Q: The target is a CobQ/CobB/MinD/ParA nucleotide binding domain-containing protein from Alphaproteobacteria.

Target sequence: MPAPPTIYIVCSDRGRNGKTLLARILVDHLLIAERDPFCFDLSAPEGALRAYFPGRTALIDMHEAKGREKLFDILLSRAGRDYVIDVPSAQLARFLEAAGEARLHEEAAARGFRLCVLFVVDRDPASLKTAVALEEMLQPDMLVPVVNRFVGTSLPEGVPGPVVMLDKIEGELRVIISHRRFSLRSFLLGDEQEVPARLRPQLKNVLHGVIDGLRNIEPAMSLQSLHGADL

Starting minibinder: ERFRLGGISWSEIAEAHKELYPNDELFLEVQEAVFDSVEEVREYLSDRGYSEDEIEEVEEAISPLQIILWARRR

The predicted pose of the binder on its target:
């Protein structure tokens, strides 16, 4: 049996922490797995994620009622595909309010969707508190903390479930991969030639770290689904 | 005056921020002002010559604080 369709919510309490890179890696991971994801980029007018996936990303203005309607109309249309929602920190409260009004938890479950939050956690005192509050209000099937291996985090010891490790990419490598035509998928498949040989191991290590964490999400959500069904 | 960032007033946001970040002098500049929207906060700081980075720092704190305060109401 193929895995159920999943709505991925990629978010954080602060900007400039790798959230869009995480969303890019997730989309390419799903594409390699032949899942056919569709994306919503809530960073209007900027379009950070849309720049990399223009043919499969709707740019949403959460300040406009028409934008909010478009988001949930498509999301809950019974298409049965994976969705990736890239939520800027500044839009997170508006998104959460709109999701509550749409009854996202109940309506997604009724349509056979799983709901997975990927939350980039940092040292900021509000970071963990925001993640806990978001989990309580949105009631996802899973909230997956995303942490930088080389920077401290507010994440408590012994947190159960999958964790994704997302290392920061800086300097020359960041410039190379930020170009809108650069394909992380092509790099993962061995078809990319623009990254200098001296930088390829670093990029490979970062991407594999994220993908290893992402691979653990489906088994964990399947286990959560069995426990939820028993209740 | 009540502000409707998800039903949470600016004064509630400012008090929660002070609780979490008691030494943040930039946020102290705005905590006693009255705002009806995030756009007003940005305009207030811009008019006073704060850098884009400083303005973004304040703006980024608002949404998480709203979420935290919203959860406390439940």

A: All structures and binding outcomes here are computed, not measured.

Q: What happens on changing binder tyrosine 21 to histidine and glutamate 60 to histidine?

A: Predicted affinity decreases sharply. Tyr21 originally hydrogen-bonds to target Asp124 and the Ala126 backbone, and Glu60 to the target's Gly15 backbone. Histidines may not reproduce those bonds, but the variant has no reliable placement, and neither edit is isolated.

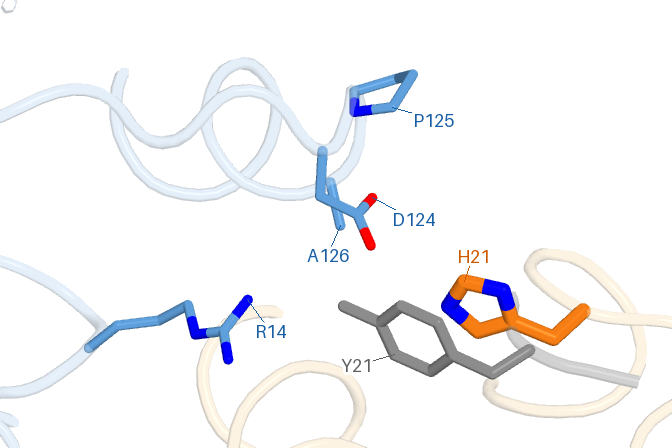
Tyrosine 21 to histidine, with the old side chain gray, the new one orange, and target Arg14, Asp124, Pro125 and Ala126 blue. Each close-up shows one of several predicted models, with close polar atoms joined by dashes; the text counts only contacts that most of the models share.

Q: And glutamine 31 to isoleucine?

A: The predicted effect is neutral, so the parent sequence stays. Neither side chain, in the binder's second helix, touches the target consistently.

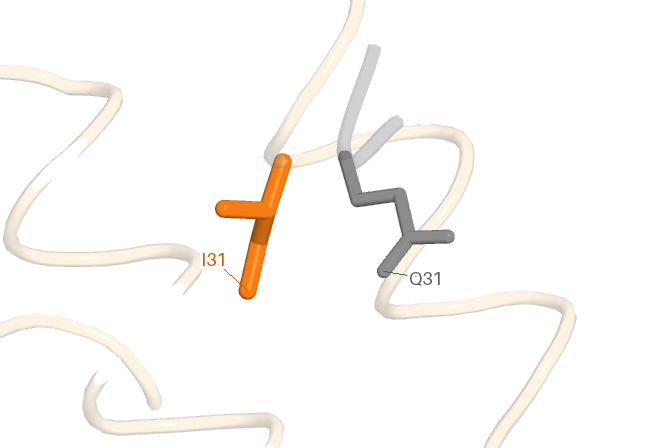
Glutamine 31 to isoleucine, with no target residue close enough to draw.

Q: What about tyrosine 21 to glutamate with isoleucine 68 to methionine?

A: This pair underperforms badly in silico and cannot be docked with confidence. Glutamate would put negative charge near target Asp124, while flexible methionine may fit less snugly than Ile68 against target Ala126, Lys129 and Thr130. Either could be responsible.

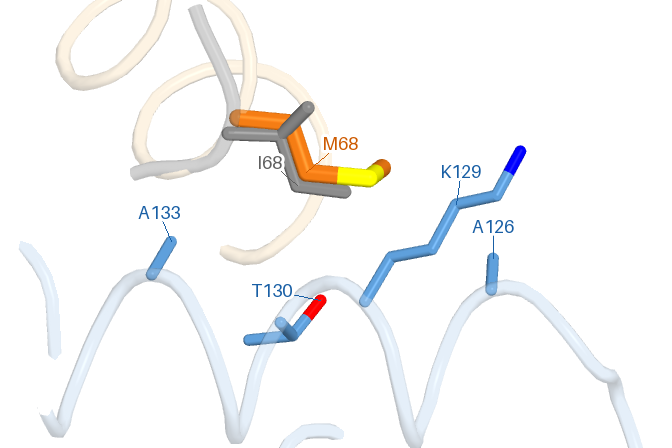
Isoleucine 68 to methionine beside target Ala126, Lys129, Thr130 and Ala133.

Q: Leucine 5 to phenylalanine and aspartate 24 to asparagine?

A: Predicted affinity increases, and both edits enter the parent sequence. These loop positions make no lasting target contact before or after. Binder Trp70 gains packing against target Ala93, so the benefit may be indirect.

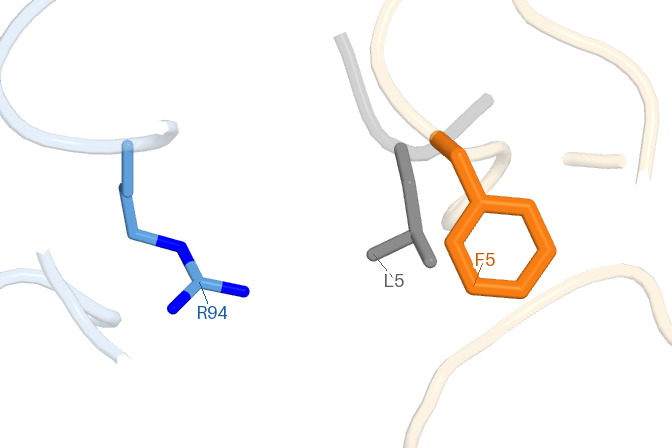
Leucine 5 to phenylalanine, shown with target Arg94.

Q: How do isoleucine 67 to valine and arginine 74 to glutamate fare?

A: The predicted effect is strongly negative, with no dependable binding position. Ile67, in the binder's fourth helix, sits against hydrophobic target residues Leu92, Ala93, Leu96 and Ala133, and Arg74 rests on target Met137. Valine may underfill that patch, though the charge reversal could also matter.

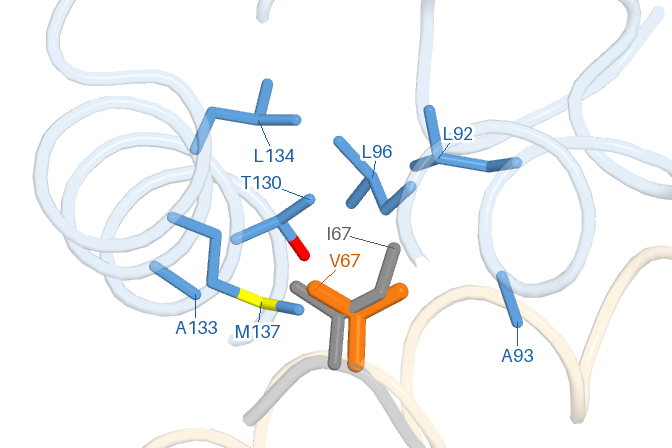
Isoleucine 67 to valine among target residues including Leu92, Ala93, Leu96 and Ala133.

Q: Alanine 71 to leucine?

A: Predicted affinity decreases steeply. Ala71 lies against target Ala133, whereas the leucine variant has no trustworthy placement. The helices probably approach too closely here for the larger side chain.

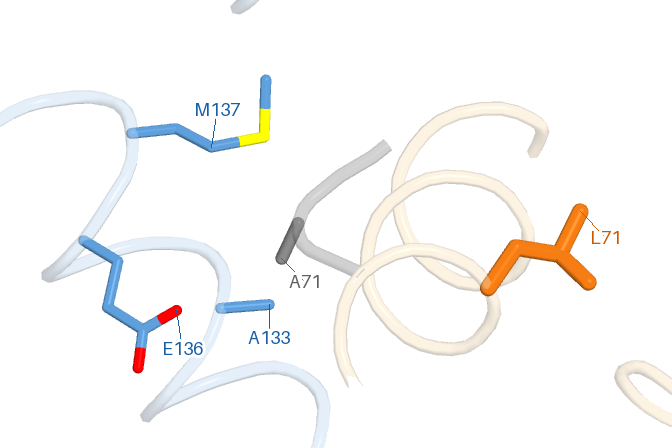
Alanine 71 to leucine, laid onto the parent's pose beside target Ala133, Glu136 and Met137.

Q: What of tyrosine 21 to lysine with serine 63 to valine?

A: The variant greatly underperforms in silico, and its placement is uncertain. Ser63 hydrogen-bonds to the target backbone at Ser89 and Ala93, which valine's side chain cannot do. Lysine also removes the ring lying against target Asp124 and Pro125, so both edits are suspects.

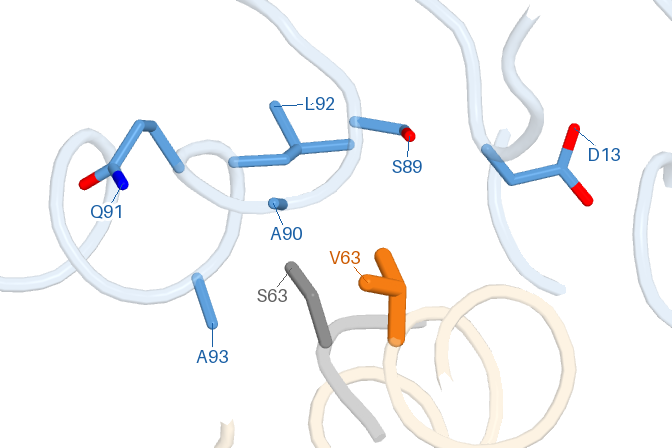
Serine 63 to valine near target Asp13 and Ser89 through Ala93.

Q: Proline 64 to alanine?

A: Predicted affinity increases greatly, and the edit is kept. Pro64 touches target Asp13 and Thr130; alanine retains only Thr130. Proline lacks the backbone hydrogen used in helical bonding, so alanine plausibly relaxes the fourth helix. Elsewhere, binder Phe3 gains packing and Glu39 a salt bridge with target Arg94, while binder Tyr21 loses its hydrogen bond to target Asp124.

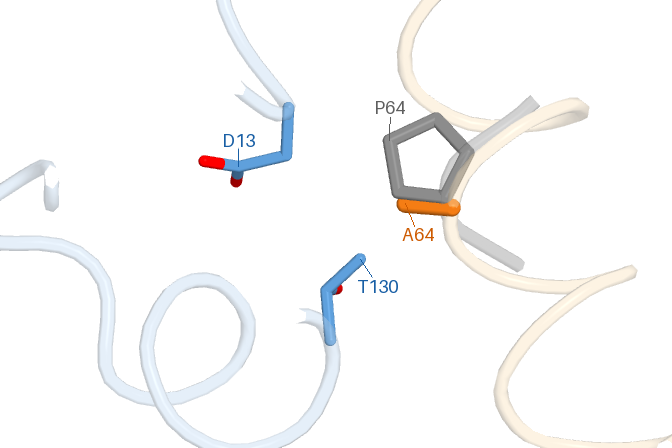
Proline 64 to alanine beside target Asp13 and Thr130.

Q: How about serine 63 to tyrosine and isoleucine 68 to tryptophan?

A: The predicted effect is heavily negative, and no convincing complex emerges. In the parent sequence, Ser63 bonds to the target's Ala93 backbone and Ile68 meets target Lys129 and Thr130. Large rings probably crowd this face of the helix.

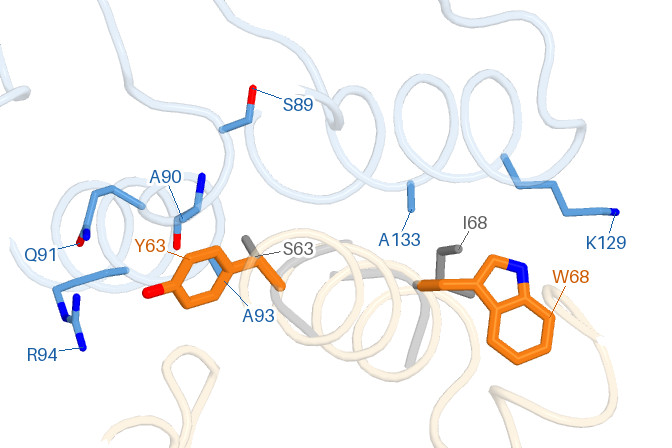
Serine 63 to tyrosine and isoleucine 68 to tryptophan, laid onto the parent's pose near target Ala90, Ala93, Lys129 and Ala133.

Q: Arginine 4 to serine with alanine 61 to methionine?

A: This outperforms the parent sequence in silico and replaces it. Neither position holds a steady target contact in either version. Binder Glu60 gains a salt bridge to target Arg14, which may help, but neither edit can be credited alone.

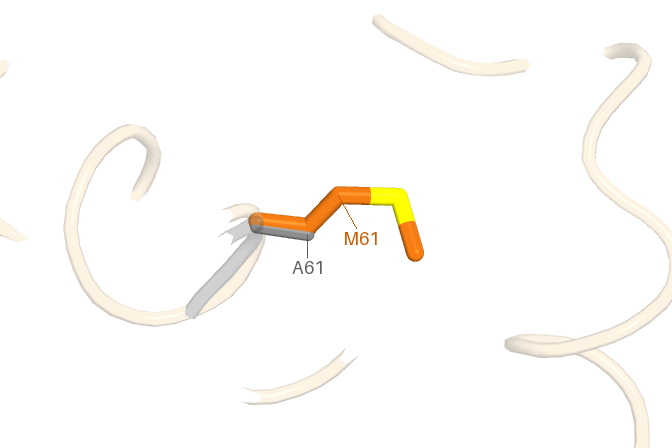
Alanine 61 to methionine, with no target residue within drawing range.

Q: And histidine 17 to serine with leucine 28 to alanine?

A: The predicted effect is positive, and both edits carry forward. These positions, in the binder's first and second helices, have no persistent target contact before or after, so contacts do not explain the gain.

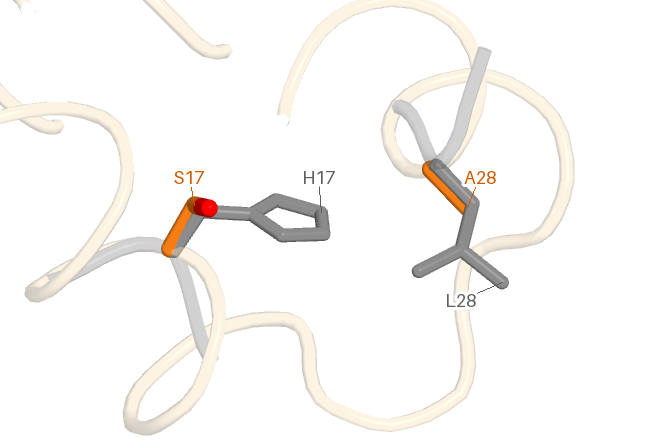
Histidine 17 to serine and leucine 28 to alanine, with no target residue near enough to show.

Q: What comes of glutamate 60 to glutamine and arginine 74 to leucine?

A: Predicted affinity decreases. Gln60 keeps the hydrogen bond to the target's Gly15 backbone but, being neutral, loses the salt bridge to target Arg14. Leu74 only grazes target Glu136 and Met137, where arginine lies against Met137. The lost charge is a plausible cause, though this trial does not isolate it.

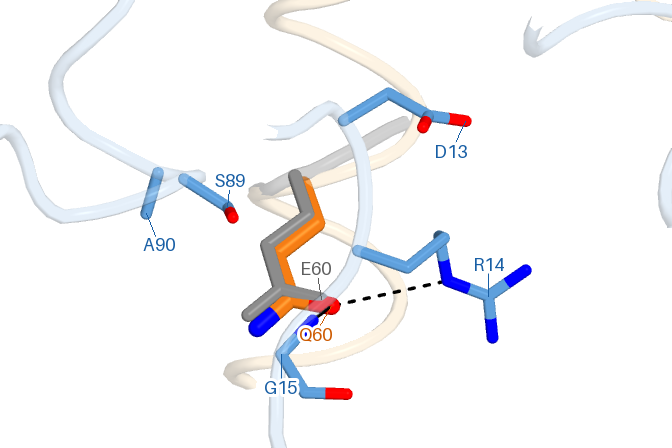
Glutamate 60 to glutamine beside target Asp13, Arg14, Gly15, Ser89 and Ala90.

Q: Serine 63 to tyrosine on its own?

A: It underperforms by a wide margin in silico. Tyrosine trades the hydrogen bond to the target's Ala93 backbone for contact with target Ala90. The binder shifts, its Glu1 losing target Arg68 and its Phe3 losing target His63 and Arg68, which suggests the ring does not fit.

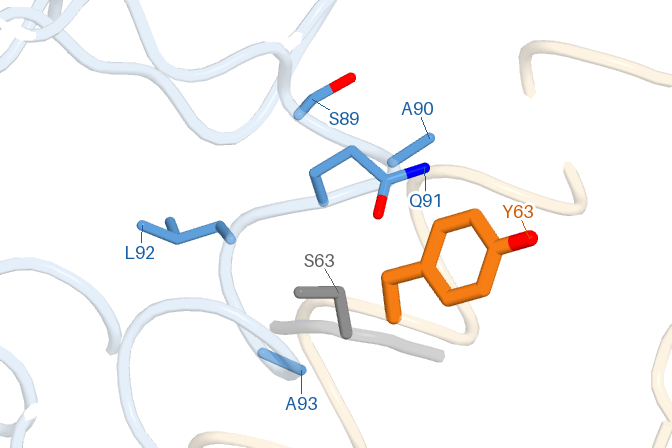
Serine 63 to tyrosine alongside target Ser89 through Ala93.

Q: Methionine 61 to alanine with serine 63 to alanine?

A: Predicted affinity decreases markedly. Met61 only brushes target Arg14, and Ala61 makes no stable contact. Ala63 touches target Ala90 but loses the bond to the target's Ala93 backbone, and the same binder Glu1 and Phe3 contacts disappear. Since alanine is small, the serine hydroxyl probably matters as well as size, although reverting position 61 may contribute.

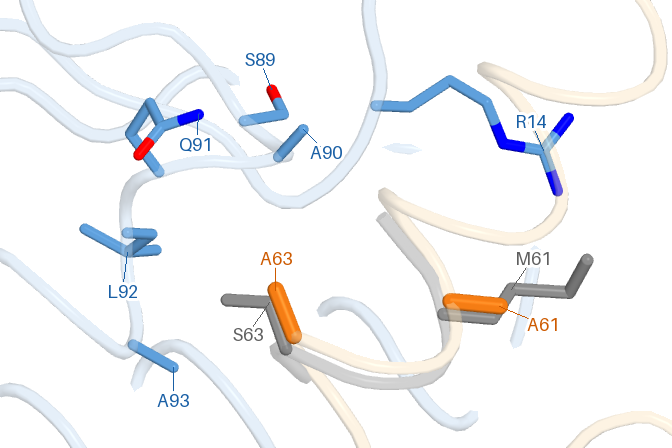
Serine 63 to alanine and methionine 61 to alanine, with target Arg14 and Ser89 through Ala93.

Q: What does isoleucine 67 to tryptophan do?

A: Its predicted effect is severely negative. Ile67 nestles among target Leu92, Ala93, Leu96, Ala133 and Leu134. With tryptophan the binder docks differently, placing the ring against target residues including Val121, Leu128 and Leu155. The original pocket seems too small for it.

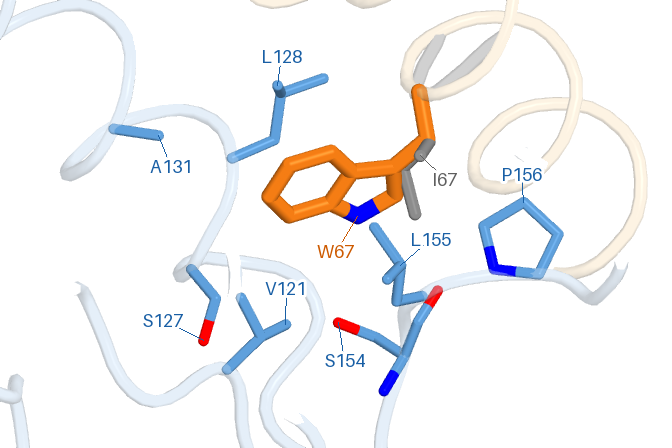
Isoleucine 67 to tryptophan, with the parent binder laid onto the variant's pose near target Val121, Leu128, Ser154 and Leu155.

Q: Phenylalanine 3 to tryptophan and glutamate 60 to tyrosine?

A: The pair underperforms in silico. Trp3 keeps target His63 and Arg94 but exchanges Arg68 for Gln91. Tyr60 still lies against target Arg14, Ser89 and Ala90, yet lacks the Arg14 salt bridge and Gly15 hydrogen bond. Packing may be a poor substitute for those polar bonds, though Trp3 could share the cost.

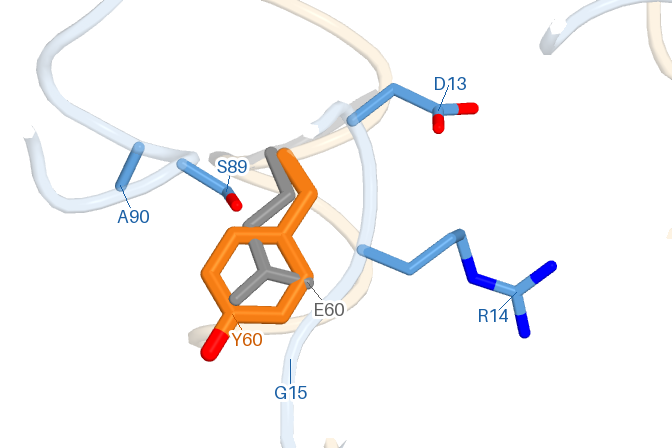
Glutamate 60 to tyrosine beside target Asp13, Arg14, Gly15, Ser89 and Ala90.

Q: Which design is best overall?

A: It carries arginine 4 to serine, leucine 5 to phenylalanine, histidine 17 to serine, aspartate 24 to asparagine, leucine 28 to alanine, alanine 61 to methionine and proline 64 to alanine. It far outperforms the start in silico, with a confidently predicted interface.

Final sequence: ERFSFGGISWSEIAEASKELYPNNELFAEVQEAVFDSVEEVREYLSDRGYSEDEIEEVEEMISALQIILWARRR

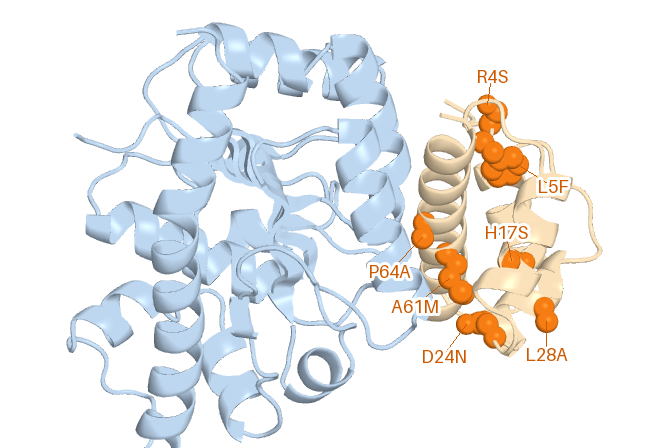
The final complex, with the target pale blue, the binder pale orange and the changed side chains as orange spheres.

Q: What does this target want from a binder?

A: The predictions favor a closely fitting fourth helix. Binder Ile67, Trp70 and Ala71 cover the hydrophobic surface around target Leu96, Ala133 and Met137, while binder Ile68 meets target Lys129 and Thr130. Position 63 favors a small hydrogen-bonding serine, and position 64 alanine over proline.

Around that core, acidic binder residues pair with target arginines: Glu57 and Glu60 with Arg14, Asp53 with Arg16, Glu39 with Arg94, and Glu1 with Arg68. Binder Phe3 and Tyr21 add aromatic packing.

The predictions disfavor extra bulk at binder positions 63, 67 and 71. They also lean against replacing Tyr21, Glu60 or Ile68, though that evidence comes only from paired edits.